# Mutating a minibinder against phosphoribosylglycinamide formyltransferase

The target was phosphoribosylglycinamide formyltransferase from Peptoniphilaceae.

Target sequence: MIDVAVFASGTGSNLVNLVQNEELKNYINIKLLVCDNPKAKVIERAKELGVETLVFNPKEYSKKIDFEKMLLEQVKDFKYLLLAGYMRVISTYFLENYEGKIINIHPSLLPLYKGINSIERAYNNKDEEIGVTIHFVNEEVDGGEILAQDKFTVDYNKSLEDITQQVHKLEHRLYPNTLIELLRKEN

Starting binder: MFKPPPVKSKKEARKYLKSLLKELKKMGLTKAQRDEILAEVNIQWERKYPDGPTEEVLEVMKED

Every structure and binding outcome here was computed, and none was measured in an experiment.

## Round 1: E36K/R47P/P50V/V57T

In the starting binder, Glu36 formed a salt bridge with target Arg121, and Arg47 hydrogen-bonded to the target's Glu139 backbone. Binder Pro50 lay against target Tyr61, Lys63 and Phe67, and binder Val57 against target Ile116.

The four mutations brought a large predicted loss. No reliable binding arrangement emerged. Plausibly, the new lysine repelled Arg121 and the proline at 47 disrupted helix 2.

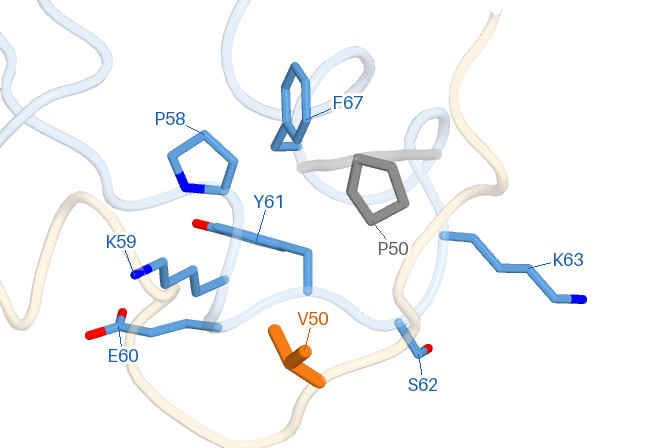
P50V overlaid on the parent's pose near target Tyr61, Lys63 and Phe67, with the old side chain gray, the new one orange and target residues blue. These views use one predicted model apiece and draw its polar contacts as dashes; the discussion ignores those that don't recur across predictions.

## Round 2: E36D/R47K

Two of the same binder residues changed with their charges intact: Glu36, paired with target Arg121, and Arg47, bonded to the target's Glu139 backbone.

The modelled interface improved, and this design became the parent. Asp36 kept the salt bridge, while Lys47 rested on target Val89. Shorter or slimmer side chains may have fitted more easily, though neither was tested alone.

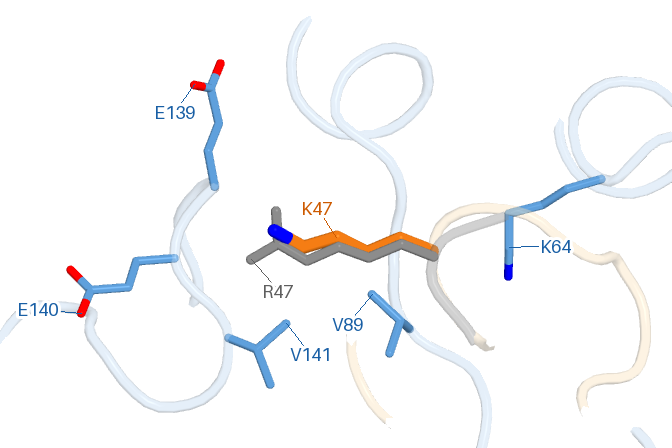
R47K beside target Val89 and Glu139.

## Round 3: A32L/D35E/A39S/K47R

Along the binder's helix 2, Ala32 grazed target Asn125, Asp35 leaned on target Arg121, Ala39 skimmed the target's Lys114–Ile116 loop, and Lys47 touched target Val89.

The set was predicted to be neutral, so the parent stayed. Leu32 reached target Tyr113 and Asn125, Glu35 stayed on Arg121, Ser39 hydrogen-bonded to the loop's backbone, and Arg47 regained Glu139. Binder Ile43 lost target Gly115, which may have offset these additions.

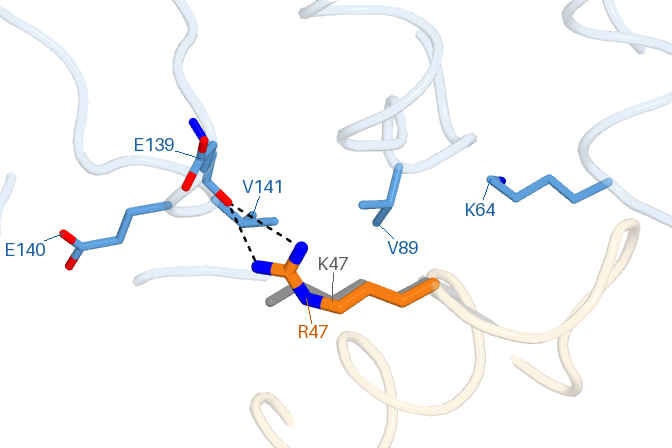
K47R with target Lys64, Val89 and Glu139.

## Round 4: A39S/K47Q

Binder Ala39 sat at the edge of the target's Lys114–Ile116 loop and Arg121, while binder Lys47 lay on target Val89.

This variant was expected to be a weaker binder and was dropped. Ser39 hydrogen-bonded to the loop and to Arg121, and Gln47 still touched Val89, so the contacts did not explain the loss. Removing a positive charge near target Glu139 was one possible cause.

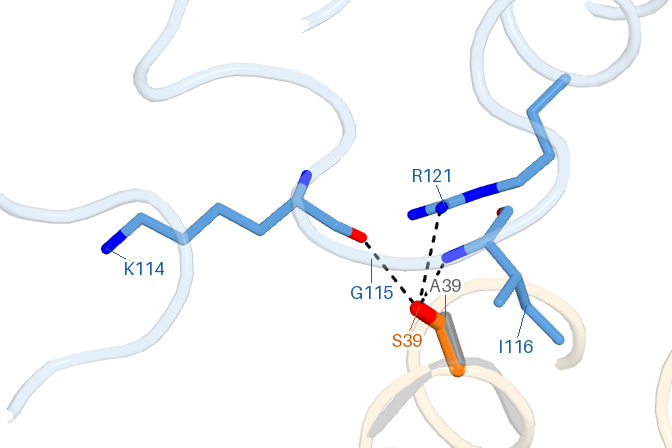
A39S near target Lys114, Gly115, Ile116 and Arg121.

## Round 5: E46Q/P50L

Binder Glu46 had a salt bridge to target Arg88, a backbone hydrogen bond with Lys64 and contact with Val89. Pro50, in the following binder loop, covered target Tyr61–Lys63 and Phe67.

Predicted binding was essentially unchanged, and the parent was kept. Gln46 gave up the salt bridge, while Leu50 settled against target Pro58 and Phe67. Either that bridge mattered little or the leucine compensated.

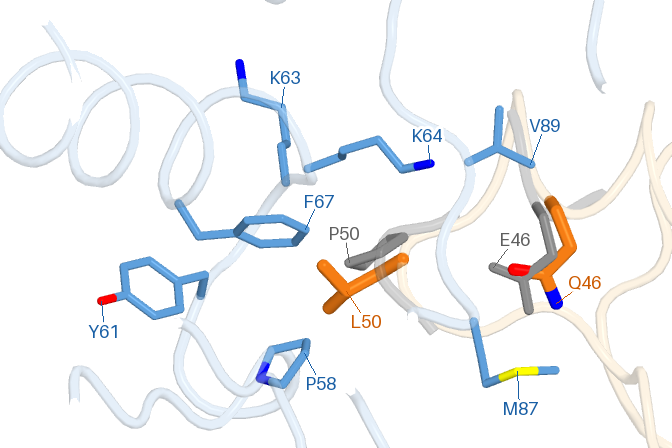
P50L and E46Q among target Pro58, Lys64, Phe67 and Val89.

## Round 6: D36A/A39G/N42D/L58M

Binder Asp36 paired with target Arg121, and binder Ala39 brushed the neighboring target loop. Binder Asn42 and Leu58 both met target Ile116, with Leu58 also reaching Asn117.

The modelled interface deteriorated, and the mutations were discarded. Asp42 and Met58 preserved their contacts, but Ala36 could not form the salt bridge and Gly39 lost touch with the target. The missing charge pair and a helix loosened by glycine were likely contributors.

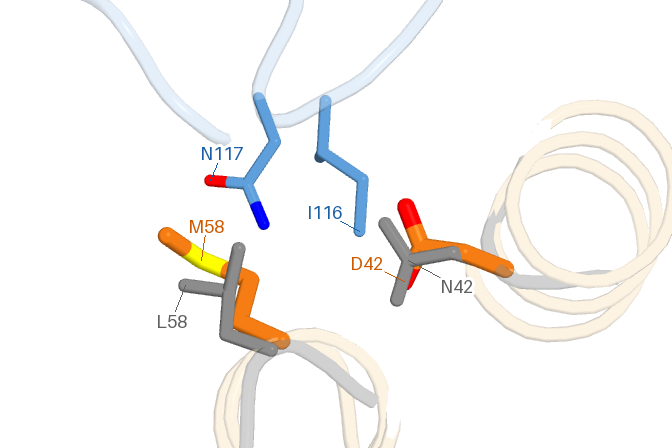
L58M and N42D around target Ile116 and Asn117.

## Round 7: I43T/K47G

One helical turn apart, binder Ile43 nestled against target Gly115 and Val141, and binder Lys47 against target Val89.

The pair was predicted to impair binding severely and was not kept. Thr43 held only Val141, and Gly47 scarcely reached the target. Shrinking both side chains probably removed too much nonpolar contact, and glycine may also have weakened the helix.

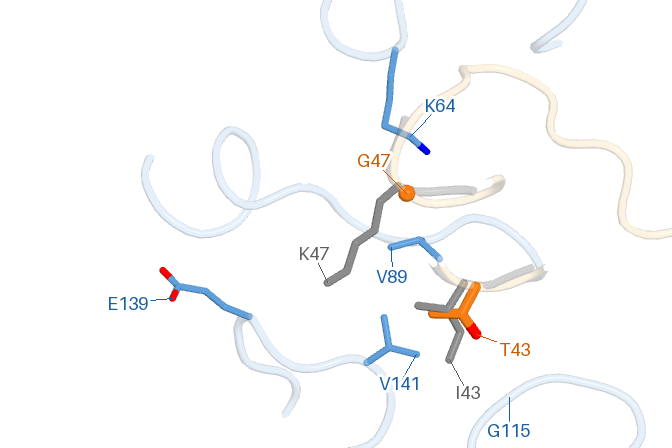
I43T and K47G facing target Val89, Gly115 and Val141.

## Round 8: A32R/E46D/Y49W/D51R

Binder Ala32 and Tyr49 only brushed target Asn125 and Lys64, respectively. Binder Glu46 and Asp51 both formed salt bridges with target Arg88, and Asp51 also touched target Pro58 and Lys59.

There was no clear predicted gain or loss, leaving the parent in place. Arg32 reached target Tyr113 and Asn125, Asp46 bridged both Lys64 and Arg88, and Trp49 stayed peripheral. Arg51 put positive charge beside Lys59 and Arg88, so new attraction and repulsion may have cancelled.

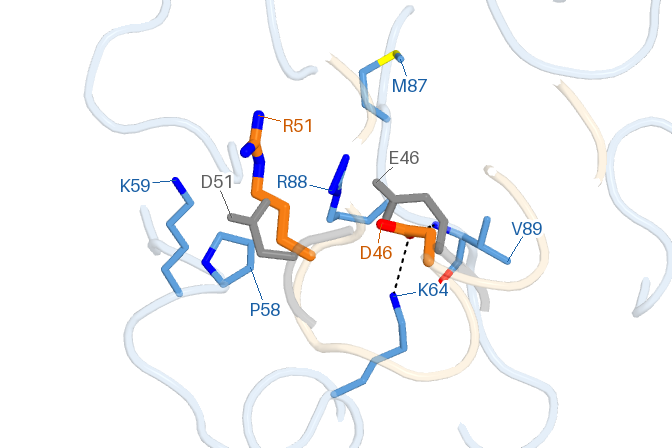
E46D and D51R near target Lys59, Lys64 and Arg88.

## Round 9: P50R/G52D

In the binder loop, Pro50 covered the target patch around Tyr61 and Phe67, while Gly52 just reached target Arg88.

A large predicted loss ruled this variant out. Asp52 paired with Arg88, but binder Glu46 lost its own bridge to that residue, and Arg50 found no lasting contact. An aromatic patch flanked by lysines was probably a poor home for arginine.

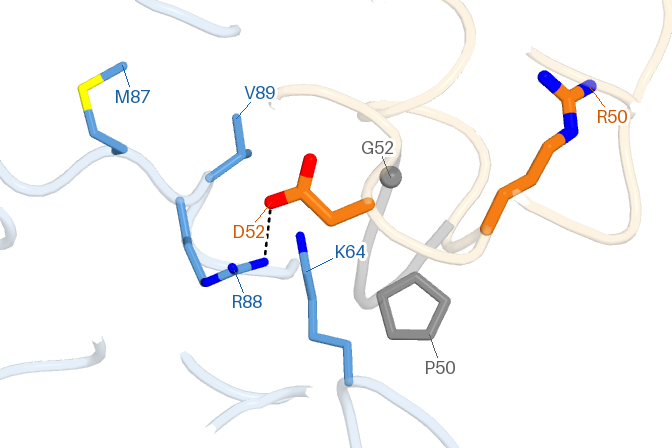
P50R and G52D near target Lys64 and Arg88, with the parent overlaid on the new pose.

## Round 10: E46L/P50M/D51N/V57L

Binder Glu46 and Asp51 supplied the salt bridges to target Arg88. Binder Pro50 sat on the target's Phe67 patch, and binder Val57 on target Ile116.

The combination was predicted to be strongly deleterious and was set aside. Met50 covered the patch well, but both bridges vanished, with Asn51 keeping a hydrogen bond instead. Leu57 hardly met Ile116, and binder Met61 also lost it, so damage at either site could have been responsible.

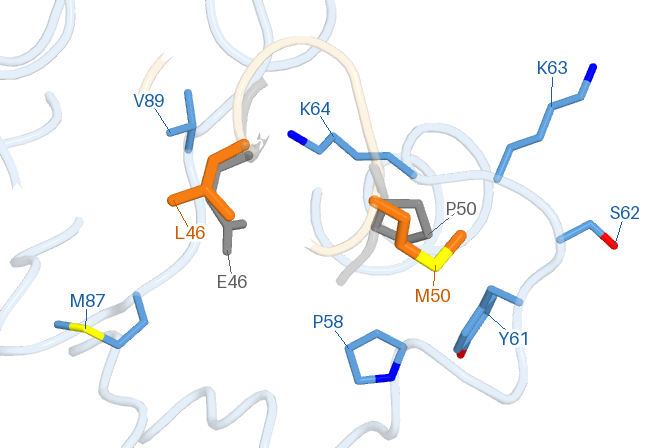
P50M and E46L beside target Pro58, Tyr61, Lys64 and Val89.

## Round 11: E46D/Y49F

Binder Glu46 engaged target Lys64, Arg88 and Val89, whereas binder Tyr49 only grazed Lys64.

These mutations were predicted to impair binding, so the parent remained. Phe49 stayed marginal, and Asp46 kept only Val89, through packing and a hydrogen bond to its backbone. Aspartate had made two salt bridges here in round 8, suggesting that its fit depended on the accompanying mutations.

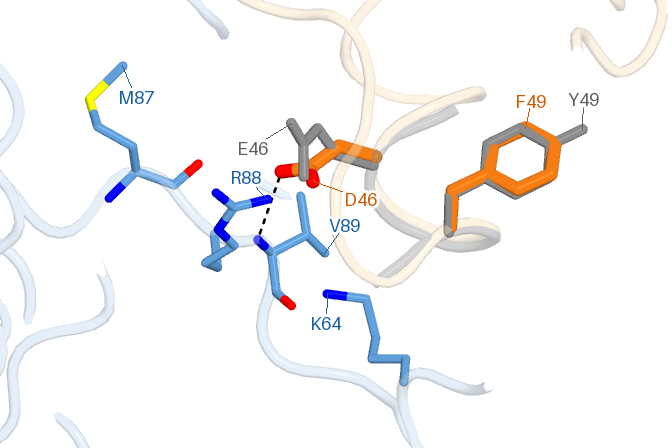
E46D and Y49F near target Lys64, Arg88 and Val89.

## Round 12: A39T/D51E/T54F/V57L

Binder Ala39 bordered target Ile116, which Thr54 and Val57 of the binder's helix 3 contacted directly. Binder Asp51 paired with target Arg88.

The result was expected to be a far weaker binder and was abandoned. It could not be placed on the target with confidence. Three larger side chains around Ile116 may have crowded that site.

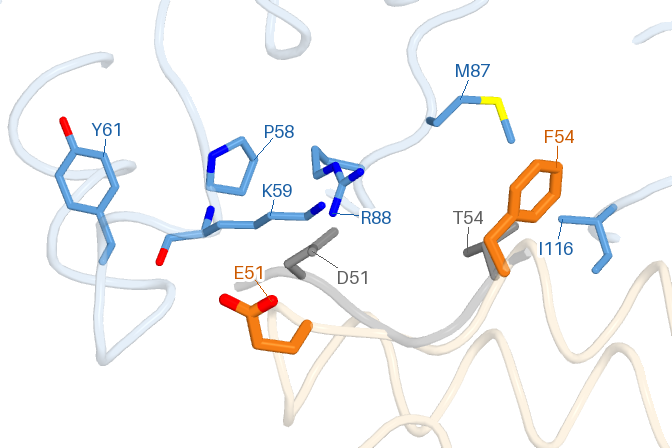
D51E and T54F overlaid on the parent's pose, near target Arg88 and Ile116.

## Round 13: A39L/P50F

Binder Ala39 lay just off the target's Lys114–Ile116 loop, and binder Pro50 rested on the Tyr61 and Phe67 patch.

The modelled interface deteriorated sharply, and the parent was retained. With no dependable structure of the complex, the cause was uncertain, but either bulky replacement may have exceeded the available room.

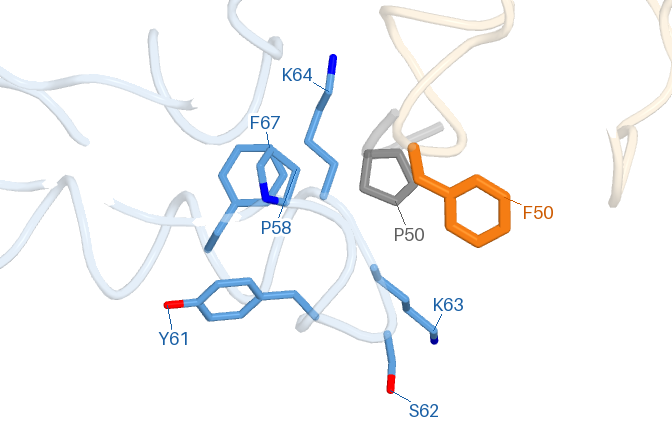
P50F with target Pro58, Tyr61 and Phe67.

## Round 14: K26E/E46N/P50I/K62R

Binder Lys26, in helix 1, and Lys62, in helix 3, had no persistent target partners. Binder Glu46 engaged target Lys64, Arg88 and Val89, while Pro50 occupied the Phe67 patch.

The set was predicted to be beneficial and became the new parent. Ile50 spread across target Pro58, Tyr61, Lys63, Lys64 and Phe67, and Arg62 formed a salt bridge with target Glu120. Asn46 kept Lys64 and Val89 but not Arg88, and Glu26 stayed away from the target. The broader packing and new charge pair were plausible sources of the gain, though neither was isolated.

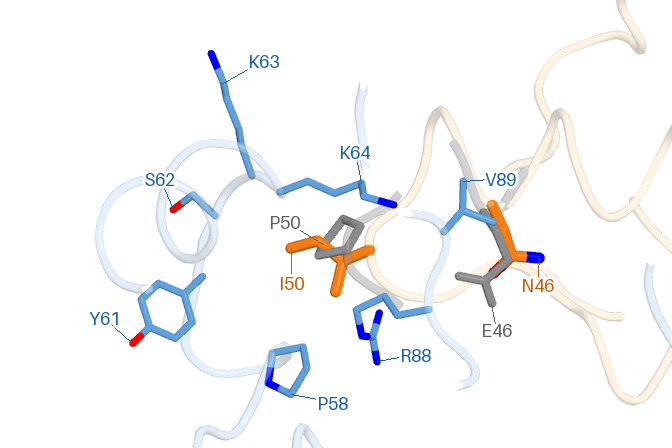
P50I and E46N among target Pro58, Tyr61, Lys64 and Val89.

## Round 15: A32L/I43Y/I50Y/L58M

Binder Ala32 grazed target Asn125, and binder Leu58 touched target Ile116 and Asn117. Of the two binder isoleucines, Ile43 met target Gly115 and Val141, and Ile50 filled the Phe67 patch.

This brought a large predicted loss, and nothing was carried forward. Leu32 added target Tyr113, and Met58 kept its partners. Tyr43 traded Gly115 for Val89, Glu139 and Glu140, while Tyr50 lost Tyr61 and Lys63 but gained Lys59. The rings may have fitted poorly, although the plentiful contacts gave no clear explanation.

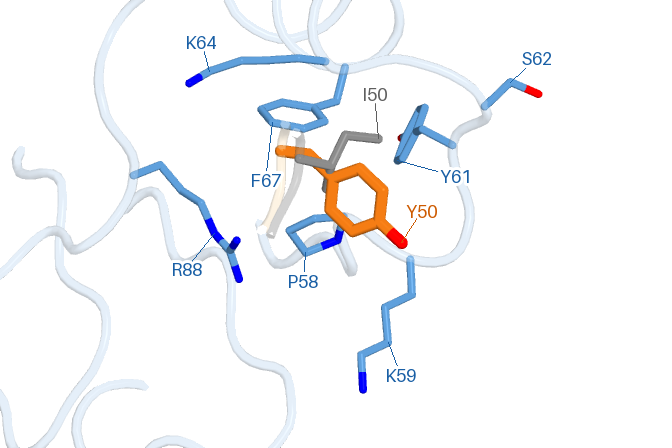
I50Y near target Pro58, Lys59, Tyr61 and Phe67.

## Round 16: T54Y/M61Y

On the binder's helix 3, Thr54 and Met61 both contacted target Ile116, and Met61 also reached target Arg121.

The double mutation was predicted to be highly deleterious, and the parent stood. No trustworthy pose was found, perhaps because two rigid rings could not fit around Ile116.

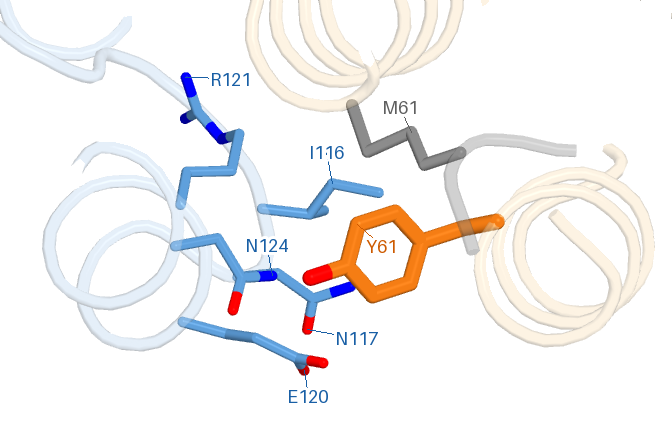
M61Y beside target Ile116, Asn117 and Arg121.

## The best design and what the target wants

The best design came from round 14 and carried K26E/E36D/E46N/R47K/P50I/K62R. It had a confidently modelled interface and was expected to be a much stronger binder than the starting design.

Final binder: MFKPPPVKSKKEARKYLKSLLKELKEMGLTKAQRDDILAEVNIQWNKKYIDGPTEEVLEVMRED

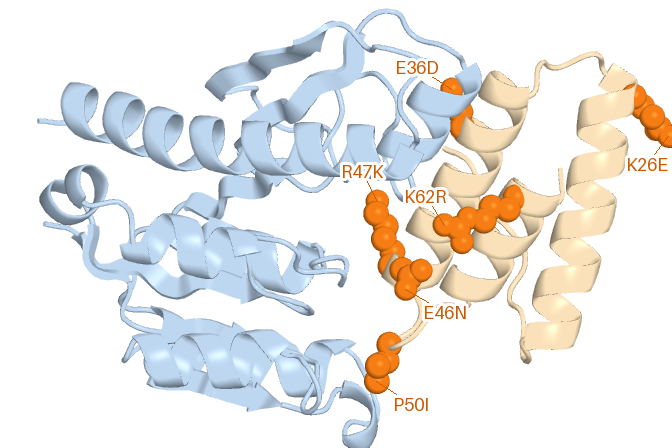
The final complex, with the target pale blue, the binder pale orange and side chains that differ from the start as orange spheres.

Mutations always came in groups, so these preferences are inferences. The predictions favor a snug, largely aliphatic surround for target Ile116, made by binder Asn42, Thr54, Val57, Leu58 and Met61, with a small alanine at 39. They also favor Ile43 against target Gly115 and Val141, and a compact nonpolar residue such as isoleucine at binder position 50, over target Tyr61 and Phe67.

Among polar contacts, they favor binder Asp36 opposite target Arg121, Asp51 opposite Arg88, Arg62 opposite Glu120, and a positive side chain at 47 near Val89 and Glu139. Binder position 46 can be a neutral amide that keeps the backbone hydrogen bond with target Lys64.

The predictions argue against aromatic rings at binder positions 43, 50, 54 and 61, arginine at 50, glycine or proline in helix 2, removing the acid at 36, and losing both salt bridges to target Arg88 together.